Engineer: How does an antibody grip a surface where exposed strands mix aromatic side chains with both kinds of charge, beside a helix bearing acidic groups? That is the problem on PurS, a phosphoribosylformylglycinamidine synthase subunit from Synechocystis sp.

The target sequence is: MADSPVRPSMSHSYHCRIYVTLRPSVLDPAGTAVQSGLQQLGYDGVSQVRIGKYIELTLEAPDEATASQQLDTMCDQLLANTVIENYCFEITALEGAVTP

The starting Fv is: VH: EVQLVESGGGLVQPGGSLRLSCAASGFLFSYYAMNWVRQAPGKGLEWVGEINSKANEYTTHYAESVKGRFTISRDDSKNSLYLQMNSLKTEDTAVYYCARIAWIYKNSPFPPGSFDPWGQGTTVTVSS VL: DIVMTQTPLSLSVTPGQPASISCKSSQSLFGEFWFTYLNWVLQKPGQSPQRLIYEVSIRASGVPDRFSGSGSGTDFTLKISRVEAEDVGVYYCMQGTSLPTFGQGTKLEIK

Predicted complex (target, then binder):
């Protein structure tokens, strides 16, 4: 007889929207390359191209506080390089999340 | 569920003081910037001030109409936001709402965004 | 401070008909993280304000898809494709860049 799986009694799904941008003082080589490419295509009025990341994900957690802490940790560990990037995020509970 | 509940409103004479409280639940209070917004009878919404999150050093900002008279504070251990109102004037009569900035920000001394949620409001009446 | 100007200030609409509210800001609302910080807030009769739309066009959770927001720069519009009785209340535009400010409000009534 296999052990019964522990079924979480309060498991919720969260939609997470994360924005990551370079700090204003940091050079953006990818932005510079895009600017140069656009100017070679004839868009001579383009300047100050800056590239950032928009990330969407679904996160399973017992509550919003836990989801927030986990997402902040994920941003610090992987999603952003906090030495040169800033980030912000929003967490929204999905309709139909199970609540015992 | 994410909730904000204001309390501490009442009747006070001009020149008096009153302290409002806002109890937060259902979210990690210390991560969010918090705001006070008021609405005078029959009037529109007016921002009063903000206090930033712990990560942004609890910086405060105030509307010019209340600067020097009102002080916003928070106690993250109690999930509570406060508004100390001193030298009250009749024009301070309003329903006072607390509101949360909906996004969590790092390194943002003026956190931008929208307010979600809003509390139910508490009424302050300043009259002789 | 950024001035937010709404038109009209009052609107009477037959149920099932569309409604449109304009909001103009005194300067661009484009800011940090490349957002445009224009929000719409609804205050139904006897209730506290509630977030309706943020970042110009994103509907808050639970807001019906008959509500839509649009605009850029300094000119923004809220549209209701088919007004229902539950839509009555006062609609405020709000800028959230810094030192938030609100429009005067647009009172929506059913005729």
């Amino acid at each position: 007889m296999a052990d019964s799986p522990v079924r979480p009694s309060m498991s919720h799904s969260y939609h997470c929207r994360i924005y990551v941008t370079l700090r204003p003082s940091v050079l953006d080589p990818a932005g510079t390359a895009v600017q140069s490419g656009l100017q070679q295509l004839g868009y001579d009025g383009v300047s100050q191209v800056r590239i950032g990341k928009y990330i969407e994900l679904t996160l399973e957690a017992p509550d919003e506080a836990t989801a927030s802490q986990q997402l902040d940790t994920m941003c610090d560990q992987l999603l952003a390089n906090t030495v040169i990037e800033n980030y912000c995020f929003e967490i929204t509970a999905l309709e139909g999340a199970v609540t015992p | 569920e994410v909730q904000l509940v204001e309390s501490g409103g009442g009747l006070v004479q001009p020149g008096g003081s009153l302290r409002l409280s806002c109890a937060a639940s259902g979210f990690l209070f210390s991560y969010y910037a918090m705001n006070w917004v008021r609405q005078a009878p029959g009037k529109g919404l007016e921002w009063v001030g903000e206090i930033n999150s712990k990560a942004n050093e609890y910086t405060t900002h105030y509307a010019e109409s209340v600067k020097g008279r009102f002080t916003i504070s928070r106690d993250d251990s109690k999930n509570s936001l406060y508004l100390q109102m001193n030298s009250l004037k009749t024009e301070d009569t309003a329903v006072y709402y607390c509101a949360r900035i909906a996004w969590i920000y790092k390194n943002s001394p003026f956190p931008p965004g929208s307010f979600d949620p809003w509390g139910q409001g508490t009424t302050v009446t300043v009259s002789s | 401070d950024i001035v937010m100007t709404q038109t009209p200030l009052s609107l009477s609409v037959t149920p099932g008909q569309p409604a449109s509210i304009s909001c103009k800001s005194s300067q661009s609302l484009f800011g940090e993280f490349w957002f445009t910080y224009l929000n719409w807030v609804l205050q139904k009769p006897g209730q506290s304000p509630q977030r309706l739309i943020y970042e110009v066009s994103i509907r808050a959770s639970g807001v019906p898809d008959r509500f839509s927001g649009s605009g850029s720069g300094t000119d923004f519009t809220l549209k209701i494709s088919r007004v229902e009785a539950e839509d009555v209340g006062v609609y405020y535009c709000m800028q959230g860049t810094s030192l938030p400010t609100f429009g005067q409000g647009t009172k929506l009534e059913i005729k």

Analyst: Every structure and outcome here is computed, and none is measured. HC and LC mark the binder's heavy and light chains, and residues without either label belong to the target. Numbering is sequential along each chain.

Engineer: Would HC Asn107Glu be a step backward for this binder?

Analyst: No, it is a large predicted step forward, and the variant becomes the parent sequence. The start has no reliably modelled pose. HC Glu107, in CDR-H3, forms a salt bridge with target Arg23 and a backbone hydrogen bond to Asn86. The charge pair plausibly helps settle the loop in this sequence.

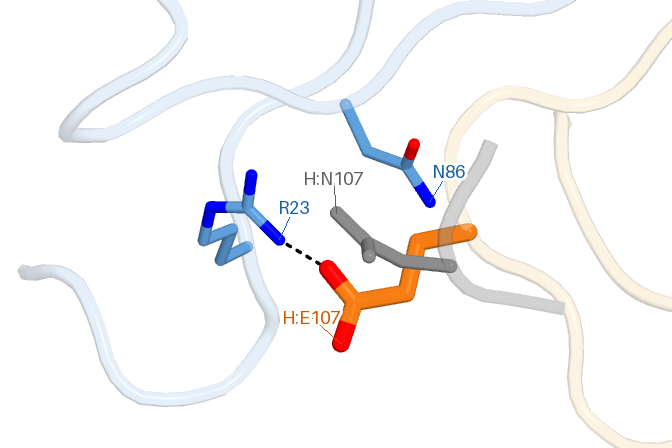
HC Asn107Glu is shown with the old side chain gray, the new one orange, and target Arg23 and Asn86 blue. Here and below, any dashes link polar atoms that lie close in one sampled model; the discussion ignores those that don't recur across predictions.

Engineer: Relative to that parent sequence, is HC Trp103Met a tighter or a looser binder?

Analyst: Tighter, by prediction, and it is carried forward. This CDR-H3 tryptophan lies against target Arg17, Tyr19, Cys88, Phe89 and Glu90. Methionine keeps all but Arg17, so a slim, flexible side chain may fit these strands better than a rigid double ring.

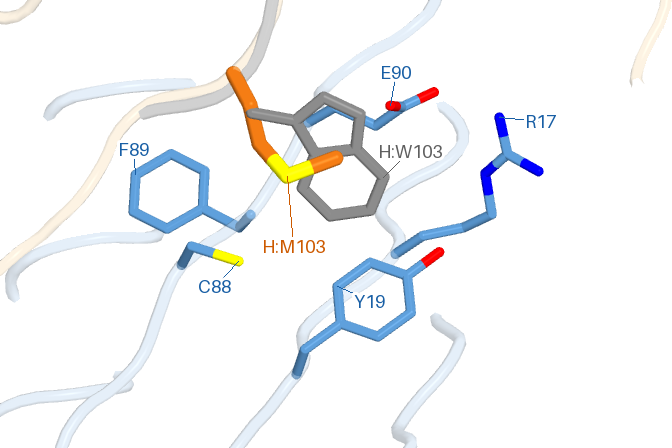
HC Trp103Met is shown with target Arg17, Tyr19, Cys88, Phe89 and Glu90.

Engineer: Would swapping the parent sequence for the HC Tyr31Asn variant improve our hit?

Analyst: No, it is computed as a lateral change and is not kept. In CDR-H1, tyrosine rests against target Asp72 and hydrogen-bonds to it, while asparagine bonds to Ser68 on the same helix. Elsewhere HC Lys106 gains a salt bridge with Asp76 and LC Tyr54 loses contact with Glu90, so gains and losses may cancel.

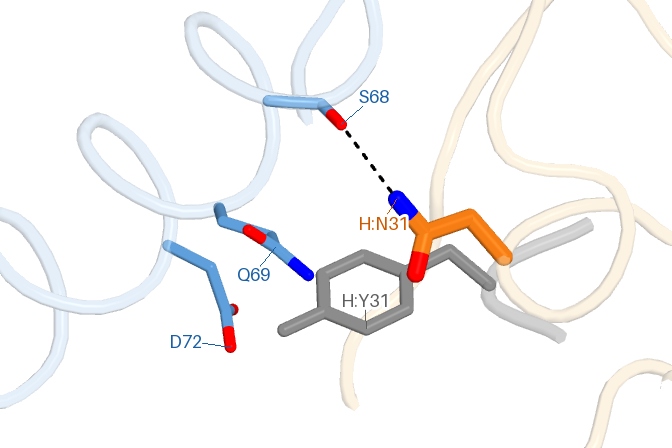
HC Tyr31Asn is shown with target Ser68, Gln69 and Asp72.

Engineer: Could HC Glu107Ser give the binder a tighter hold?

Analyst: No, the predicted hold is far looser, so glutamate stays. Serine is short and neutral and cannot replace the salt bridge to target Arg23. That may matter in this parent sequence, but the variant has no dependable pose from which to read contacts.

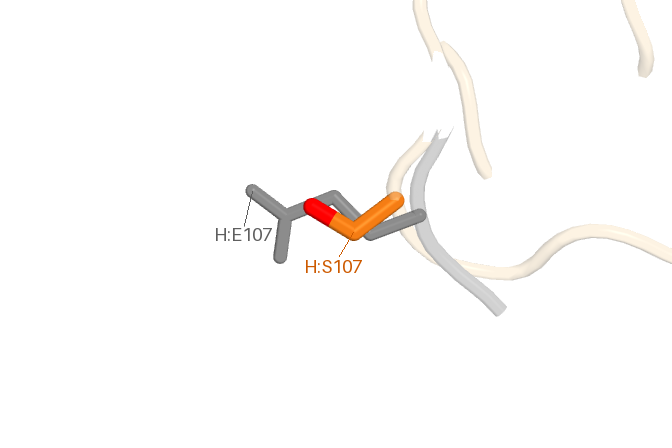
HC Glu107Ser is shown with the old binder laid onto the new pose and no target residue near enough to draw.

Engineer: Would LC Phe33Leu be a step backward?

Analyst: Yes, predicted binding worsens, and phenylalanine stays. From CDR-L1, its ring covers target Tyr19, Thr21, Asn86, Tyr87 and Cys88, whereas leucine reaches only Tyr19 and Cys88. Neighbouring LC Trp34 also loses Arg50 and Ile51. This patch seems to need the breadth of a ring.

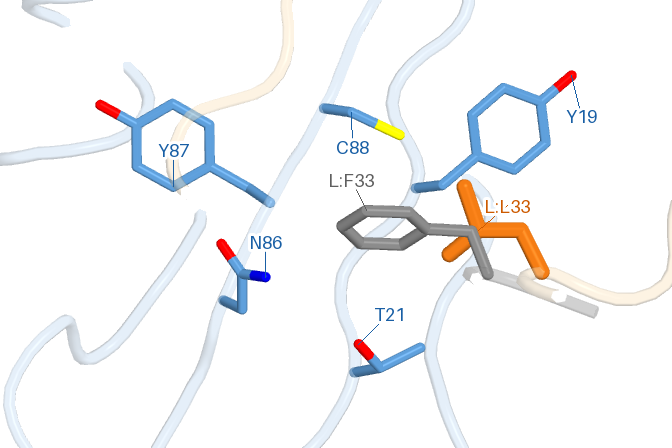
LC Phe33Leu is shown with target Tyr19, Thr21, Asn86, Tyr87 and Cys88.

Engineer: Does the HC Arg100His variant bind more tightly or more loosely than the parent sequence?

Analyst: Far more loosely, as modelled, so it is dropped. Arginine at the base of CDR-H3 forms a salt bridge with target Glu64, and with histidine the binder cannot be placed reliably. Shorter and mostly uncharged, histidine probably cannot maintain that link to the helix.

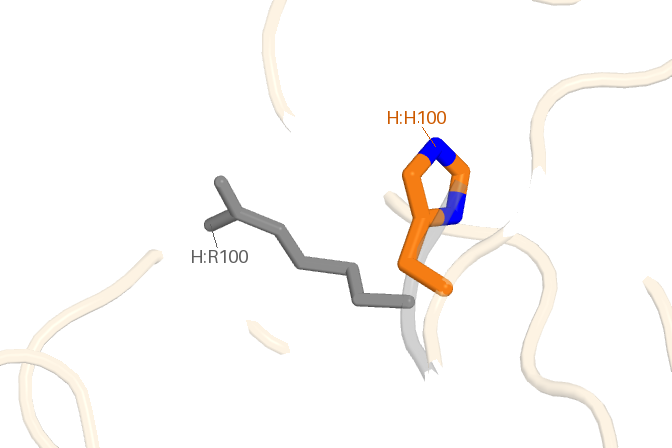
HC Arg100His is shown with the old binder superimposed on the new pose and no target residue within drawing range.

Engineer: Would moving to HC Ile104Val/HC Glu107Asn/LC Phe35Ile improve our hit?

Analyst: Yes, a slight predicted improvement, and this becomes the parent sequence. HC Val104 keeps isoleucine's packing and backbone-to-backbone hydrogen bond with target Phe89, and LC Ile35 meets Tyr19 as phenylalanine does. HC Asn107, the starting residue again, gives up the salt bridge and only grazes Arg23 and Asn86, so glutamate is not essential there. Meanwhile HC Lys106 gains a salt bridge with Asp72 but loses its backbone bond to Tyr87. No single substitution can take the credit.

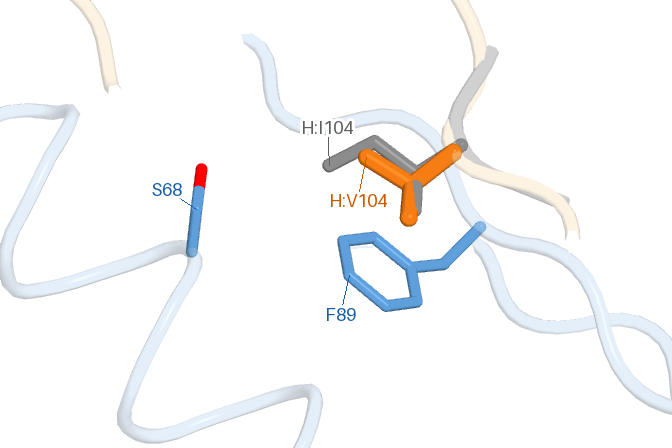
HC Ile104Val is shown with target Ser68 and Phe89.

Engineer: Could HC Val104Leu tighten the hold?

Analyst: No, a looser hold is expected, and valine stays. Both make the same backbone bond and packing with target Phe89, so local contacts do not explain it. HC Tyr31 does lose its packing against Ser68 and Gln69 and trades a hydrogen bond to Asp72 for one to Gln69, which suggests a shift along the helix.

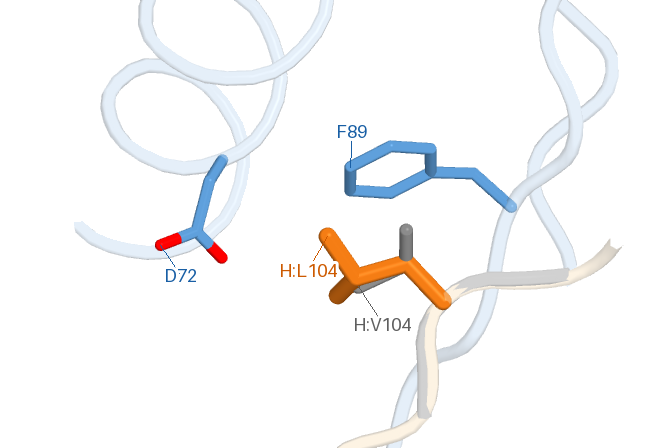
HC Val104Leu is shown with target Asp72 and Phe89.

Engineer: Would HC Met103Arg set this binder back?

Analyst: Yes, computed binding worsens greatly, and methionine stays. Arginine still touches target Cys88 and Phe89 and forms a salt bridge with Glu90, but it loses Tyr19 and brings positive charge close to Arg17. Repulsion and lost nonpolar contact probably outweigh the new pair.

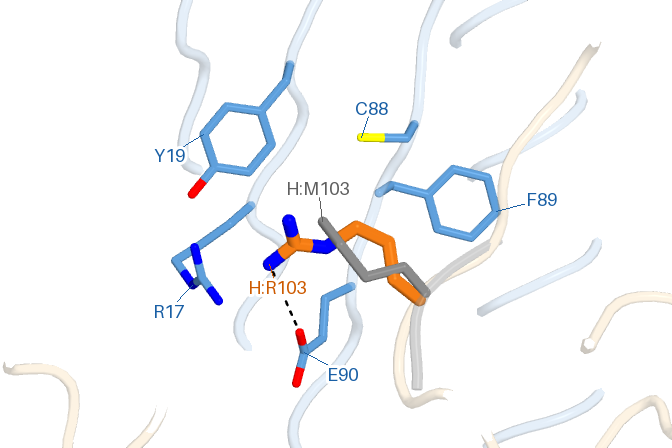
HC Met103Arg is shown with target Arg17, Tyr19, Cys88, Phe89 and Glu90.

Engineer: Against the parent sequence, is HC Gly26Ser tighter or looser?

Analyst: Neither; predicted affinity is about the same, and glycine stays. Either residue at this CDR-H1 position only brushes target Glu64, so the added hydroxyl seems to have little to work with.

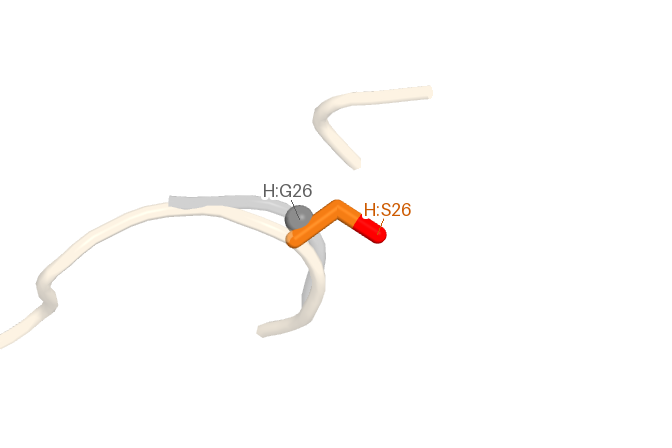
HC Gly26Ser is shown with no target residue close enough to draw.

Engineer: Would replacing the parent sequence with the HC Met103Phe variant be an improvement?

Analyst: No, it is a predicted setback and is not kept. Phenylalanine meets target Tyr19, Cys88, Phe89 and Glu90 just as methionine does, so the contacts alone give no reason. As with tryptophan, a rigid ring may fit less comfortably.

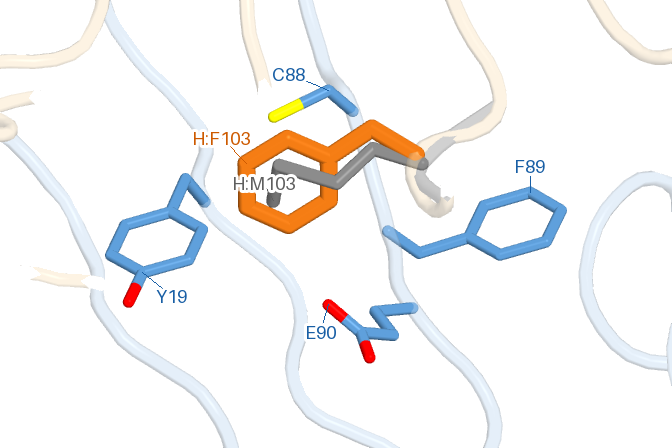
HC Met103Phe is shown with target Tyr19, Cys88, Phe89 and Glu90.

Engineer: Could HC Gly26Gln/HC Met103Tyr/HC Val104Trp give a firmer hold?

Analyst: No, the modelled hold is looser, and the parent sequence stands. HC Gln26 remains at the fringe of target Glu64. HC Tyr103 keeps only Glu90 of methionine's partners. HC Trp104 retains the Phe89 contacts and adds packing and a hydrogen bond with Asp72, while HC Lys106 loses its salt bridge there. Either loss could contribute, but the effects cannot be separated.

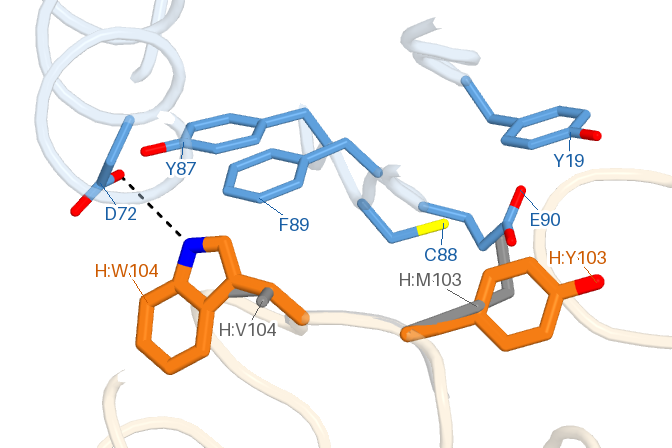
HC Val104Trp and HC Met103Tyr are shown with target Tyr19, Asp72, Tyr87, Cys88, Phe89 and Glu90.

Engineer: Would LC Ser61Ile be a step backward?

Analyst: No, the prediction is more like standing still, so serine stays. In CDR-L2 it hardly reaches target Thr92, whereas isoleucine settles against it. Extra nonpolar contact at this edge appears to be worth little.

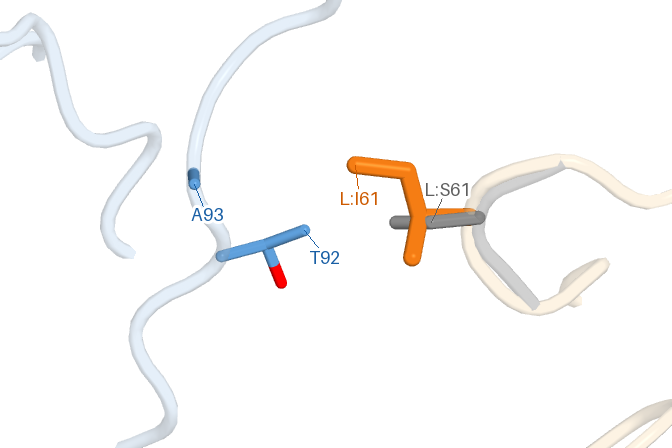
LC Ser61Ile is shown with target Thr92 and Ala93.

Engineer: Is LC Tyr54Asn a tighter or a looser binder than the parent sequence?

Analyst: Neither; computed affinity roughly matches, and tyrosine stays. This framework ring leans on target Glu90, while asparagine scarcely meets Glu90 or Arg17. LC Ile58 gains contact with Arg17, which may compensate, or the ring may simply contribute little.

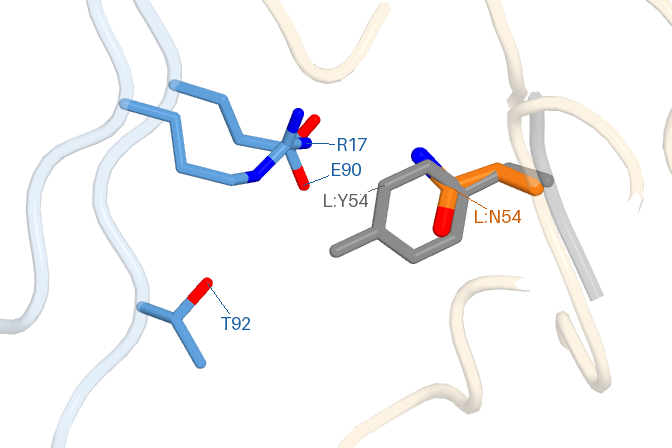
LC Tyr54Asn is shown with target Arg17, Glu90 and Thr92.

Engineer: Would swapping in the LC Phe33Tyr variant improve our hit?

Analyst: No, it is predicted to be a lateral change and is not adopted. Tyrosine covers the same target residues as phenylalanine and adds a hydrogen bond to the backbone of Tyr87. That bond may only repay the cost of taking the hydroxyl out of water.

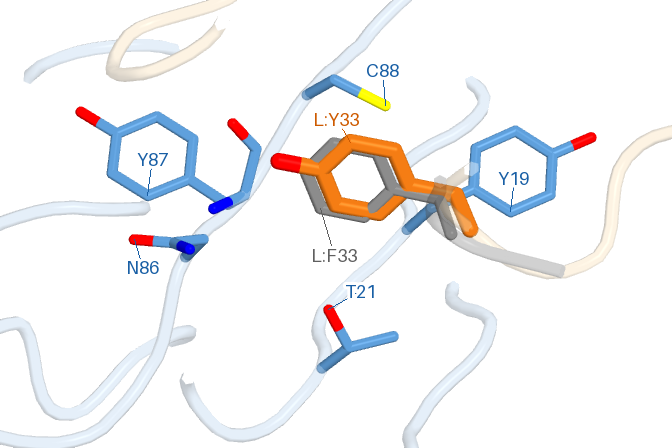
LC Phe33Tyr is shown with target Tyr19, Thr21, Asn86, Tyr87 and Cys88.

Engineer: Which variant ranks highest overall?

Analyst: The one that differs from the start by HC Trp103Met/HC Ile104Val/LC Phe35Ile. It is predicted to bind far better than the start, with moderate confidence in its interface.

Its sequence is: VH: EVQLVESGGGLVQPGGSLRLSCAASGFLFSYYAMNWVRQAPGKGLEWVGEINSKANEYTTHYAESVKGRFTISRDDSKNSLYLQMNSLKTEDTAVYYCARIAMVYKNSPFPPGSFDPWGQGTTVTVSS VL: DIVMTQTPLSLSVTPGQPASISCKSSQSLFGEFWITYLNWVLQKPGQSPQRLIYEVSIRASGVPDRFSGSGSGTDFTLKISRVEAEDVGVYYCMQGTSLPTFGQGTKLEIK

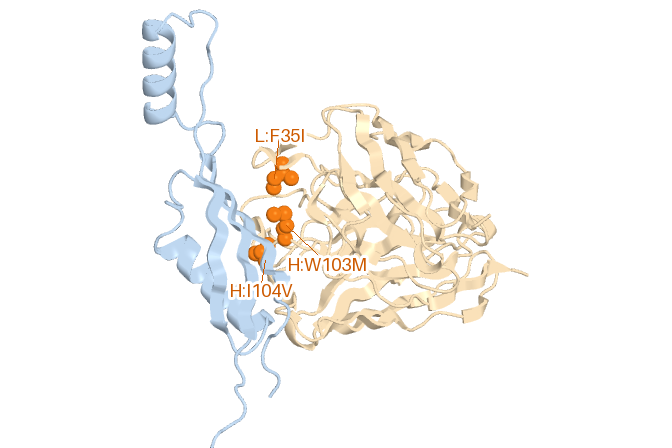
The whole final complex is shown with the target pale blue, the binder pale orange, and side chains that differ from the start as orange spheres.

Engineer: So what does this target want from a binder?

Analyst: On the strands, the predictions favor flexible, nonpolar methionine at HC 103 and an aromatic ring at LC 33, both against target Tyr19 and Cys88. At HC 104 they favor a beta-branched residue, valine or isoleucine, with its backbone bonded to Phe89. On the helix they favor HC Arg100 paired with Glu64.

The modelled interface also pairs HC Lys106 with Asp72, LC Arg51 with Glu90 and LC Glu55 with Arg17, and sets LC Trp34 against the Arg50 loop, though no variant tests those positions. Glutamate at HC 107 helps in some sequences, but the best one does without it.

The predictions argue against rings and especially arginine at HC 103, histidine at HC 100, and leucine at HC 104 or LC 33. The single substitutions at HC 26, HC 31, LC 54 and LC 61 make little predicted difference.